# Nanobody mutations against a Solitalea canadensis DUF4468 protein

This site on the DUF4468 domain-containing protein of Solitalea canadensis mixes aromatic and aliphatic side chains with charged groups, spread over helices and loops. A binder has to cover the greasy surface without leaving polar groups buried and unpaired.

Target sequence: MMLPILALAQDDMYFDKLKPKSAKETFPEIRLPFDNGRIAYTGVVIVDSVKMKELFVRAKEWTALTFNSAQDVIQMDDKEAGKLIIKAIDKVNISSKSLGMENITTYSLYFTLNLTFKDNKYKYELNNFRVMLAPSKEIPHPDETLVENTYQSYHKYCCEQKRDYWVNKSMLRLWADILRNVDESAKIIIDELKIAVEKPSNGKNDW

Starting nanobody (VHH): QVQLQESGGGLVQAGGSLRLSCAASGNNFSTQDMGWYRQAPGKEREFVAAILVPGTTNYADSVKGRFTISRDNAKNTVYLQMNSLKPEDTAVYYCASNPGKYWGQGTQVTVSS

All structures and binding outcomes here are computed, and none has been tested experimentally. Numbering is sequential along each chain and follows no antibody scheme. Mutated residues belong to the nanobody, and their contact partners to the target. Each design is built on and compared with the incumbent, the best so far.

## A50V+I51E+G55M

In CDR2, Ala50 rests on Trp166, Ile51 meets Ile139, and Gly55 grazes Leu133 and Ile139. Modelled with the target, the variant is seemingly a much weaker binder. It has no reliable pose; added bulk or the new charge could be responsible.

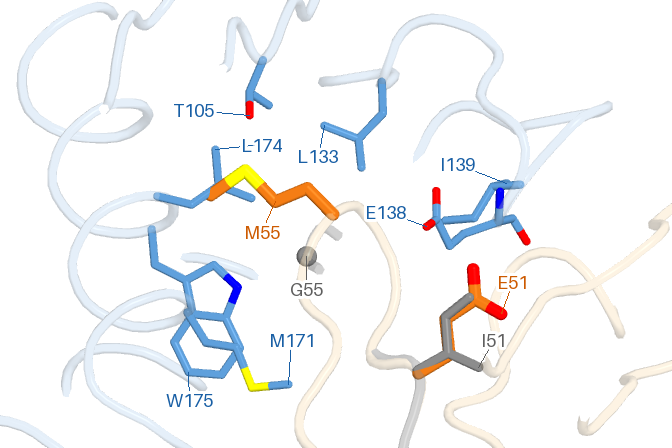
G55M and I51E overlaid on the earlier pose near Leu133 and Ile139, with old side chains gray, new ones orange and target residues blue. These views use one predicted model apiece and draw its polar contacts as dashes; only those that persist from model to model count as bonds in the text.

## T31I+D33Y+T57V

In CDR1, Thr31 has no steady partner and Asp33 lies against Trp166; Thr57 in CDR2 touches Glu138. These mutations are predicted to destabilize the complex. All remove polar side chains, but the uncertain pose leaves the cause open.

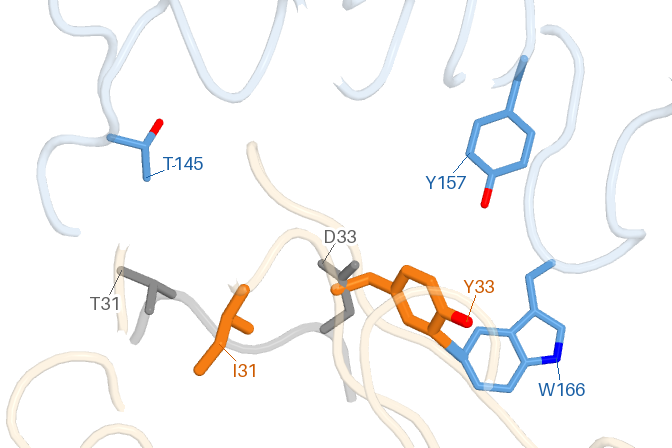
D33Y and T31I with target Thr145, Tyr157 and Trp166.

## L52F+T56D+P99R

Leu52 contacts Trp166, Met171 and Trp175, Thr56 brushes Met171 and Leu174, and Pro99 in CDR3 sits on Trp166. With these mutations installed, the nanobody is expected to be a roughly equivalent binder. In a shifted pose, Phe52 adds Tyr157 and Val167, Asp56 hydrogen-bonds to Trp175, and Arg99 forms salt bridges with Glu160 and Asp164. The extra contacts bring no evident gain, and the starting design stays.

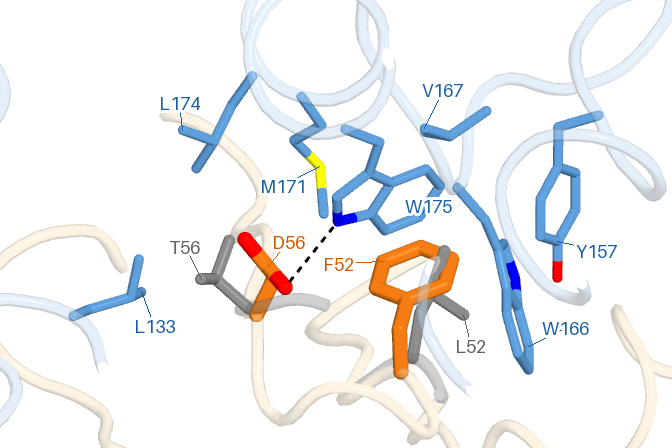
L52F and T56D near Tyr157, Met171 and Trp175, with the old binder overlaid on the new pose.

## A50M+I51N+P99I

Ala50 and Pro99 both touch Trp166, while Ile51 meets Ile139. Predicted binding is severely impaired. No dependable pose emerges, perhaps because larger side chains crowd the tryptophan.

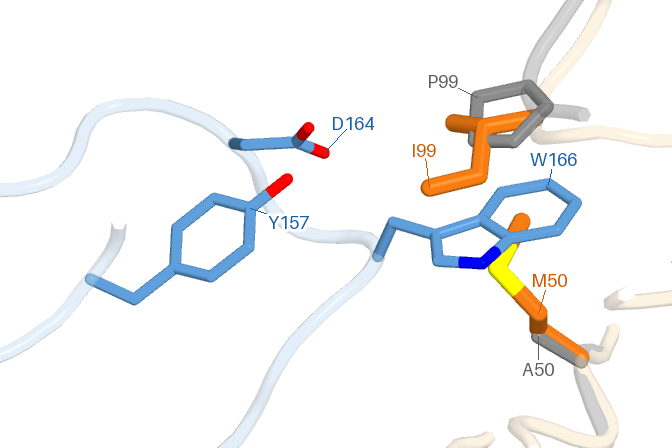
P99I and A50M overlaid on the earlier pose near Tyr157, Asp164 and Trp166.

## T31N+P54K+G55P

Thr31 lacks a regular partner, Pro54 leans on Val131, and Gly55 skims Leu133 and Ile139. The variant is predicted to perform worse than the incumbent. Its placement is uncertain; moving the proline may distort the CDR2 turn.

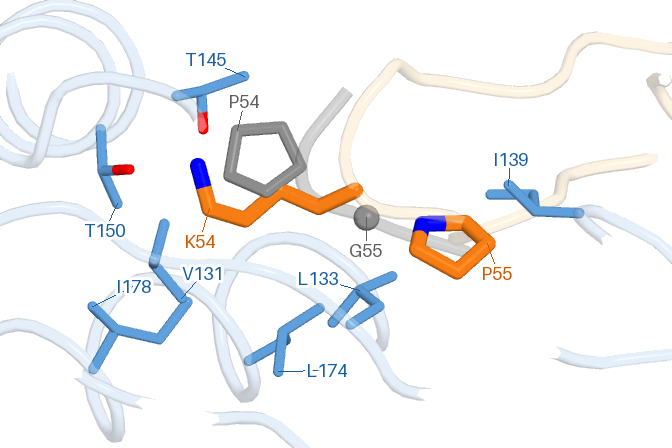
P54K and G55P overlaid on the earlier pose near Val131, Leu133 and Ile139.

## G55Q+N58H+P99I

Alongside Gly55 and Pro99, this design replaces Asn58, which hydrogen-bonds to Asn168 and the backbone of Tyr165 and Trp166. The modelled variant appears a far weaker binder. It finds no settled pose, and any of the mutations could contribute.

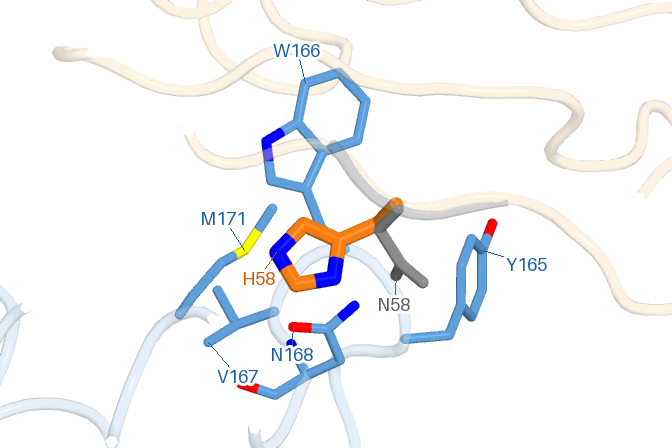
N58H overlaid on the earlier pose near Tyr165, Trp166 and Asn168.

## N58F

Here only Asn58, with its hydrogen bonds to that target loop, is replaced. The mutation is predicted to destabilize the complex greatly. The pose is unreliable, but the amide probably matters: it both donates and accepts hydrogen bonds, which a bulky phenyl ring cannot replicate.

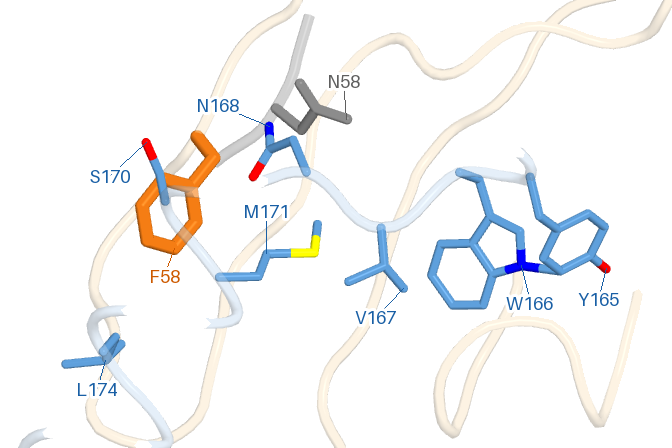
N58F with target Tyr165, Trp166 and Asn168.

## G55L

Gly55 only just reaches Leu133 and Ile139. With leucine installed, the nanobody is expected to be a markedly inferior binder. No trustworthy pose results, despite the hydrophobic neighbours. As methionine, proline and glutamine also appear in losing designs, the turn may need glycine's small size or backbone freedom.

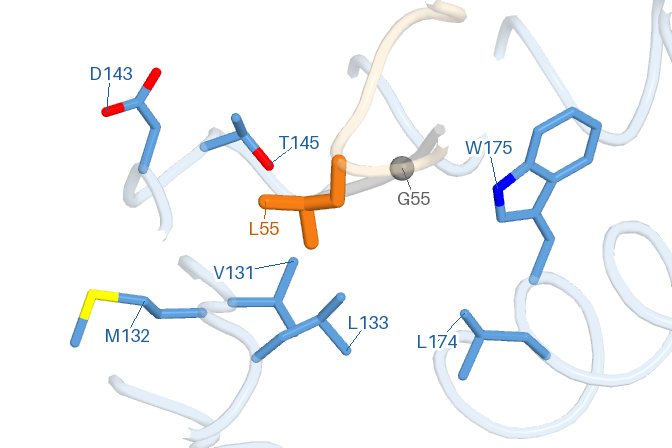
G55L with target Val131, Leu133 and Trp175.

## D33R+T56H+T57S

Asp33 touches Trp166, Thr56 lightly meets Met171 and Leu174, and Thr57 contacts Glu138. Computed binding is heavily impaired. The charge reversal at position 33 is one suspect, though there is no firm pose to confirm it.

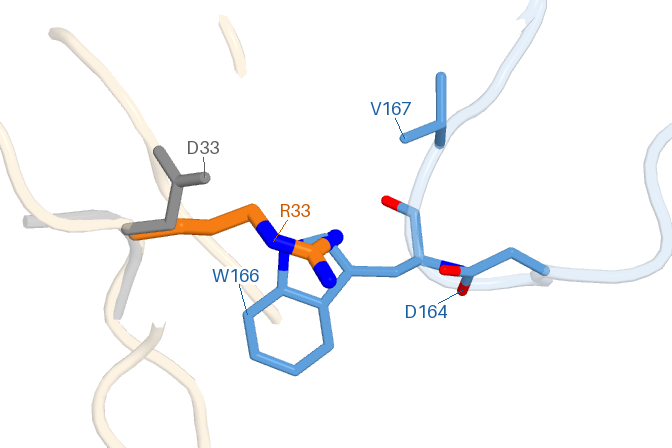
D33R overlaid on the earlier pose near Asp164, Trp166 and Val167.

## D33Y

Asp33, beside Trp166, now changes alone. The variant is predicted to fall behind the incumbent. Its pose is unresolved, but the result suggests that a small acid suits this position better than an aromatic ring.

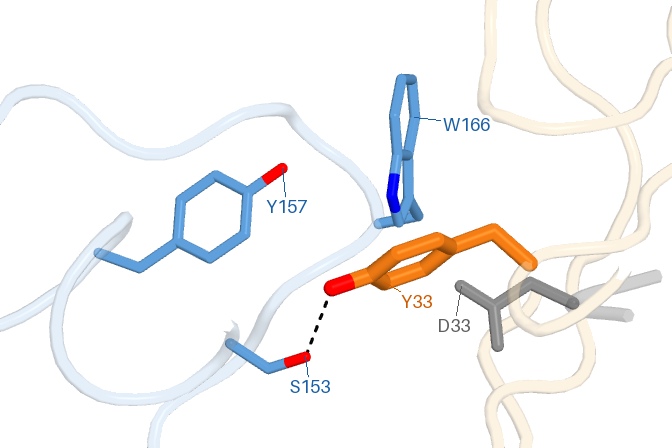
D33Y with target Ser153, Tyr157 and Trp166.

## A50Y

The methyl group of Ala50 lies against Trp166. In the model, the variant is seemingly a much weaker binder. It cannot be placed reliably. Together with the valine and methionine designs, this suggests little spare room beside the indole.

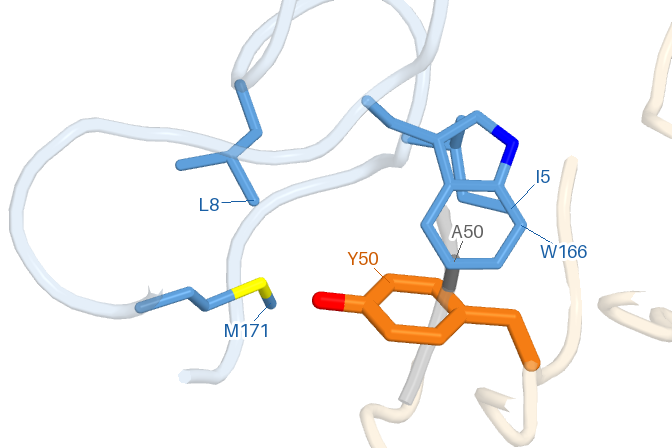
A50Y with target Trp166 and Met171.

## L52F+T56D+T57R

Leu52 sits among Trp166, Met171 and Trp175, Thr56 grazes Met171 and Leu174, and Thr57 touches Glu138. This combination is predicted to stabilize the complex, and becomes the incumbent.

Phe52 again adds Tyr157 and Val167. Asp56 hydrogen-bonds to Trp175, whose indole NH is a natural partner for a carboxylate, and Arg57 lies against Ile139. Nanobody Pro54 gains Asn149, Thr150 and Ser153, while Asn58 loses its bond to Tyr165. Since L52F+T56D gave no gain alongside P99R, the difference may lie in adding Arg57, keeping Pro99, or both.

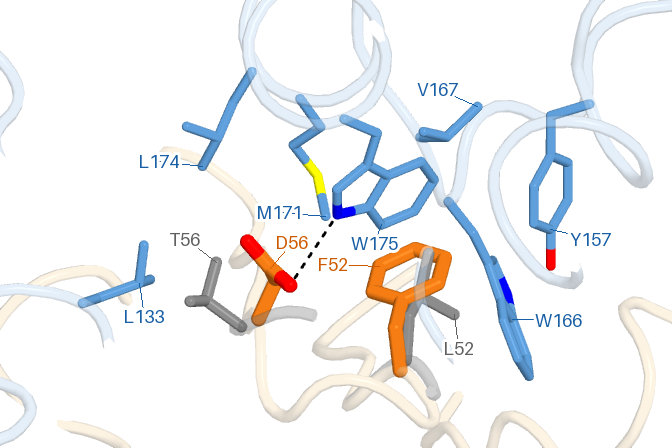
L52F and T56D near Trp166, Met171 and Trp175, with the old binder overlaid on the new pose.

## N98E

Asn98 in CDR3 hydrogen-bonds to Lys156. With glutamate installed, the nanobody is expected to be a superior binder, and the mutation is carried forward. Glu98 forms a salt bridge with the same lysine, so charge attraction is the likely source of the gain.

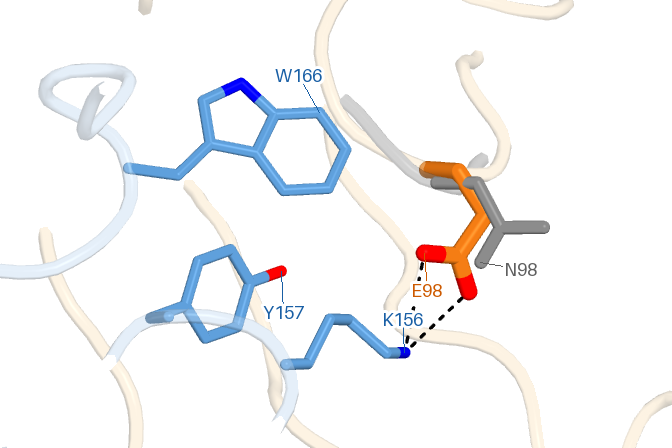
N98E with target Lys156, Tyr157 and Trp166.

## D56F+Y59N+E98V

Asp56 bonds to Trp175, Glu98 pairs with Lys156, and Tyr59 has no stable partner. Predicted binding is sharply impaired. No clear pose remains, plausibly because both acidic anchors are gone.

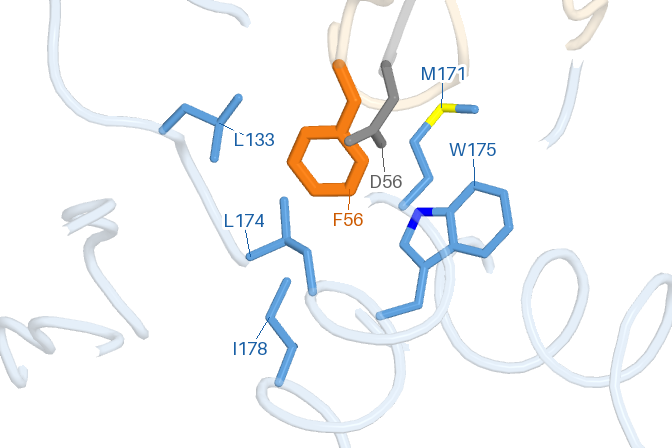
D56F with target Met171, Leu174 and Trp175.

## G35E+N58L+G100N

Gly35 in CDR1 skims Trp166, Asn58 bonds to that residue's backbone, and Gly100 in CDR3 makes no lasting contact. The variant is predicted to perform far worse than the incumbent. Its pose is doubtful; losing the Asn58 amide fits the earlier results, though either glycine could also matter.

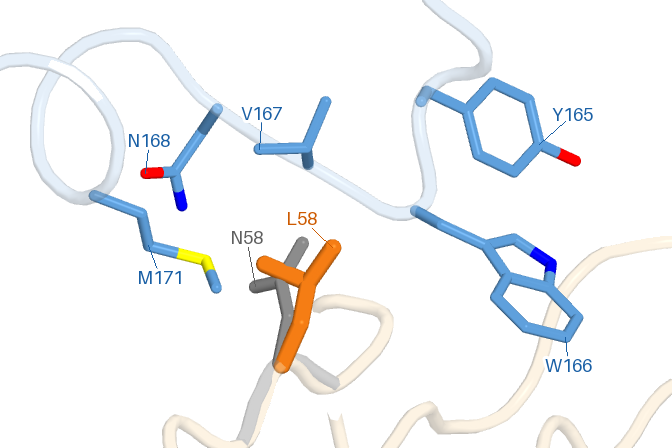
N58L overlaid on the earlier pose near Tyr165, Trp166 and Asn168.

## Q32K+M34K+F52L

In CDR1, Gln32 has no steady partner and Met34 brushes Trp166. Phe52 contacts Tyr157, Trp166, Val167, Met171 and Trp175. Modelled in complex, the variant is seemingly a stronger binder, and takes over as incumbent. The restored Leu52 keeps all those partners except Trp166, and neither lysine gains any. The contacts do not explain the improvement.

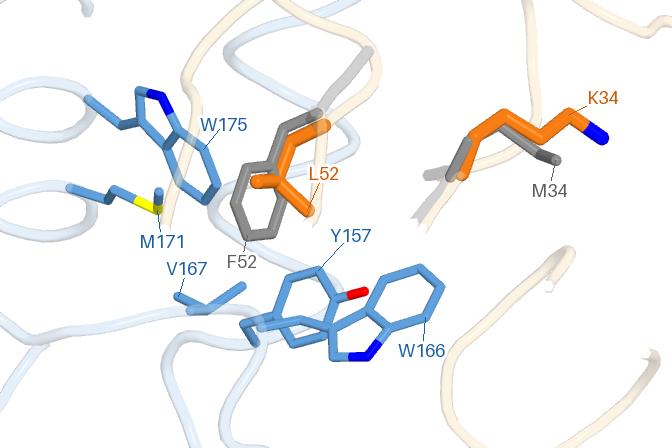
F52L and M34K with target Tyr157, Trp166 and Trp175.

## L52V+P54Y+R57Y

Leu52 meets Tyr157, Val167, Met171 and Trp175; Pro54 rests on Thr150, Ser153 and Trp175; Arg57 grazes Glu138, Ile139 and Met171. These mutations are predicted to destabilize the complex severely.

The pose shifts. Tyr54 spreads over a patch including Val131, Leu133 and Ile178, and hydrogen-bonds to Thr150 and the Asp143 backbone. However, Val52 reaches only Trp166 and Trp175, Tyr57 makes only glancing contacts, and nanobody Asp56 loses Trp175. The new packing probably fails to repay these losses.

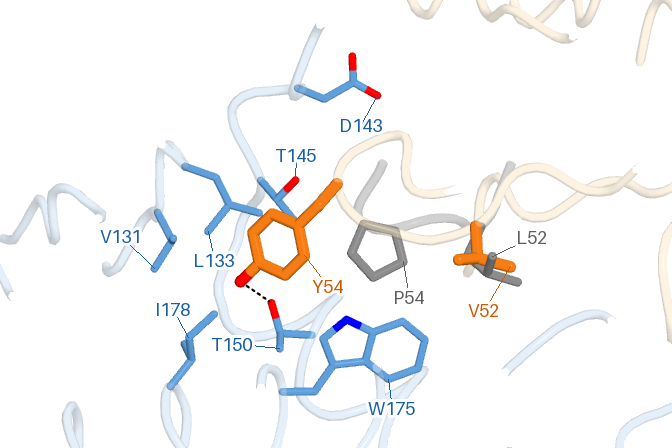
P54Y and L52V with target Leu133, Thr150 and Trp175.

## D33V+Y59H+A96L

Asp33 by now forms a salt bridge with Lys156, hydrogen-bonds to Tyr157 and touches Trp166. Ala96 in CDR3 also meets Trp166, while Tyr59 has no consistent partner. With these mutations installed, the nanobody is expected to be a far inferior binder. The pose is indeterminate; valine cannot make those polar bonds, and leucine may crowd the tryptophan.

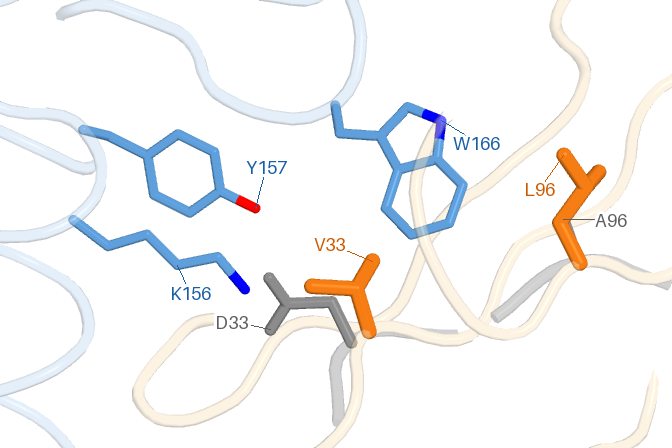
D33V and A96L overlaid on the earlier pose near Lys156, Tyr157 and Trp166.

## The best design and what the target wants

The best design carries Q32K+M34K+T56D+T57R+N98E. Its predicted binding is far better than the start's, with a confidently modelled interface.

Final nanobody: QVQLQESGGGLVQAGGSLRLSCAASGNNFSTKDKGWYRQAPGKEREFVAAILVPGDRNYADSVKGRFTISRDNAKNTVYLQMNSLKPEDTAVYYCASEPGKYWGQGTQVTVSS

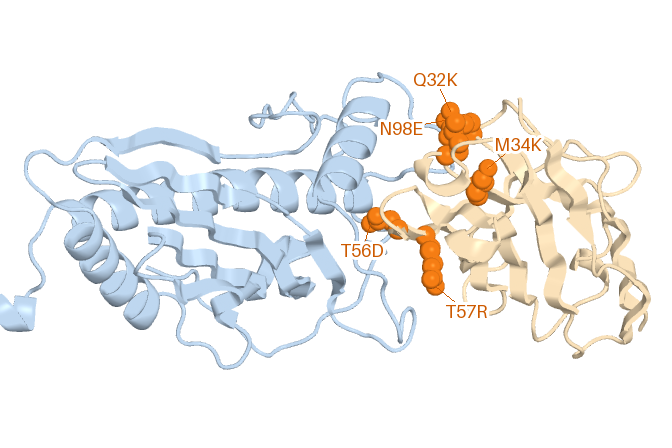
The final complex, with the target pale blue, the nanobody pale orange and side chains that differ from the start as orange spheres.

The predictions favor a close fit around target Trp166, supplied by the nanobody's framework Tyr37 and Phe47 together with Ala50, Ala96 and Pro99. Position 52 suits leucine, or phenylalanine, against the target's Tyr157, Val167, Met171 and Trp175, while nanobody Pro54 covers Thr150 and Ser153.

They also favor specific polar partners: the acids Asp33 and Glu98 for target Lys156, Asp56 for target Trp175, and the Asn58 amide for the target's Tyr165 backbone and Asn168. The nanobody's Lys32, Lys34 and Arg57 arrived in groups, so their individual value is unknown.

The changes to avoid, by these predictions, are enlarging Ala50 or Gly55, replacing Asn58, and trading the interface acids for hydrophobic side chains. Additional contacts alone are no guarantee of better modelled binding.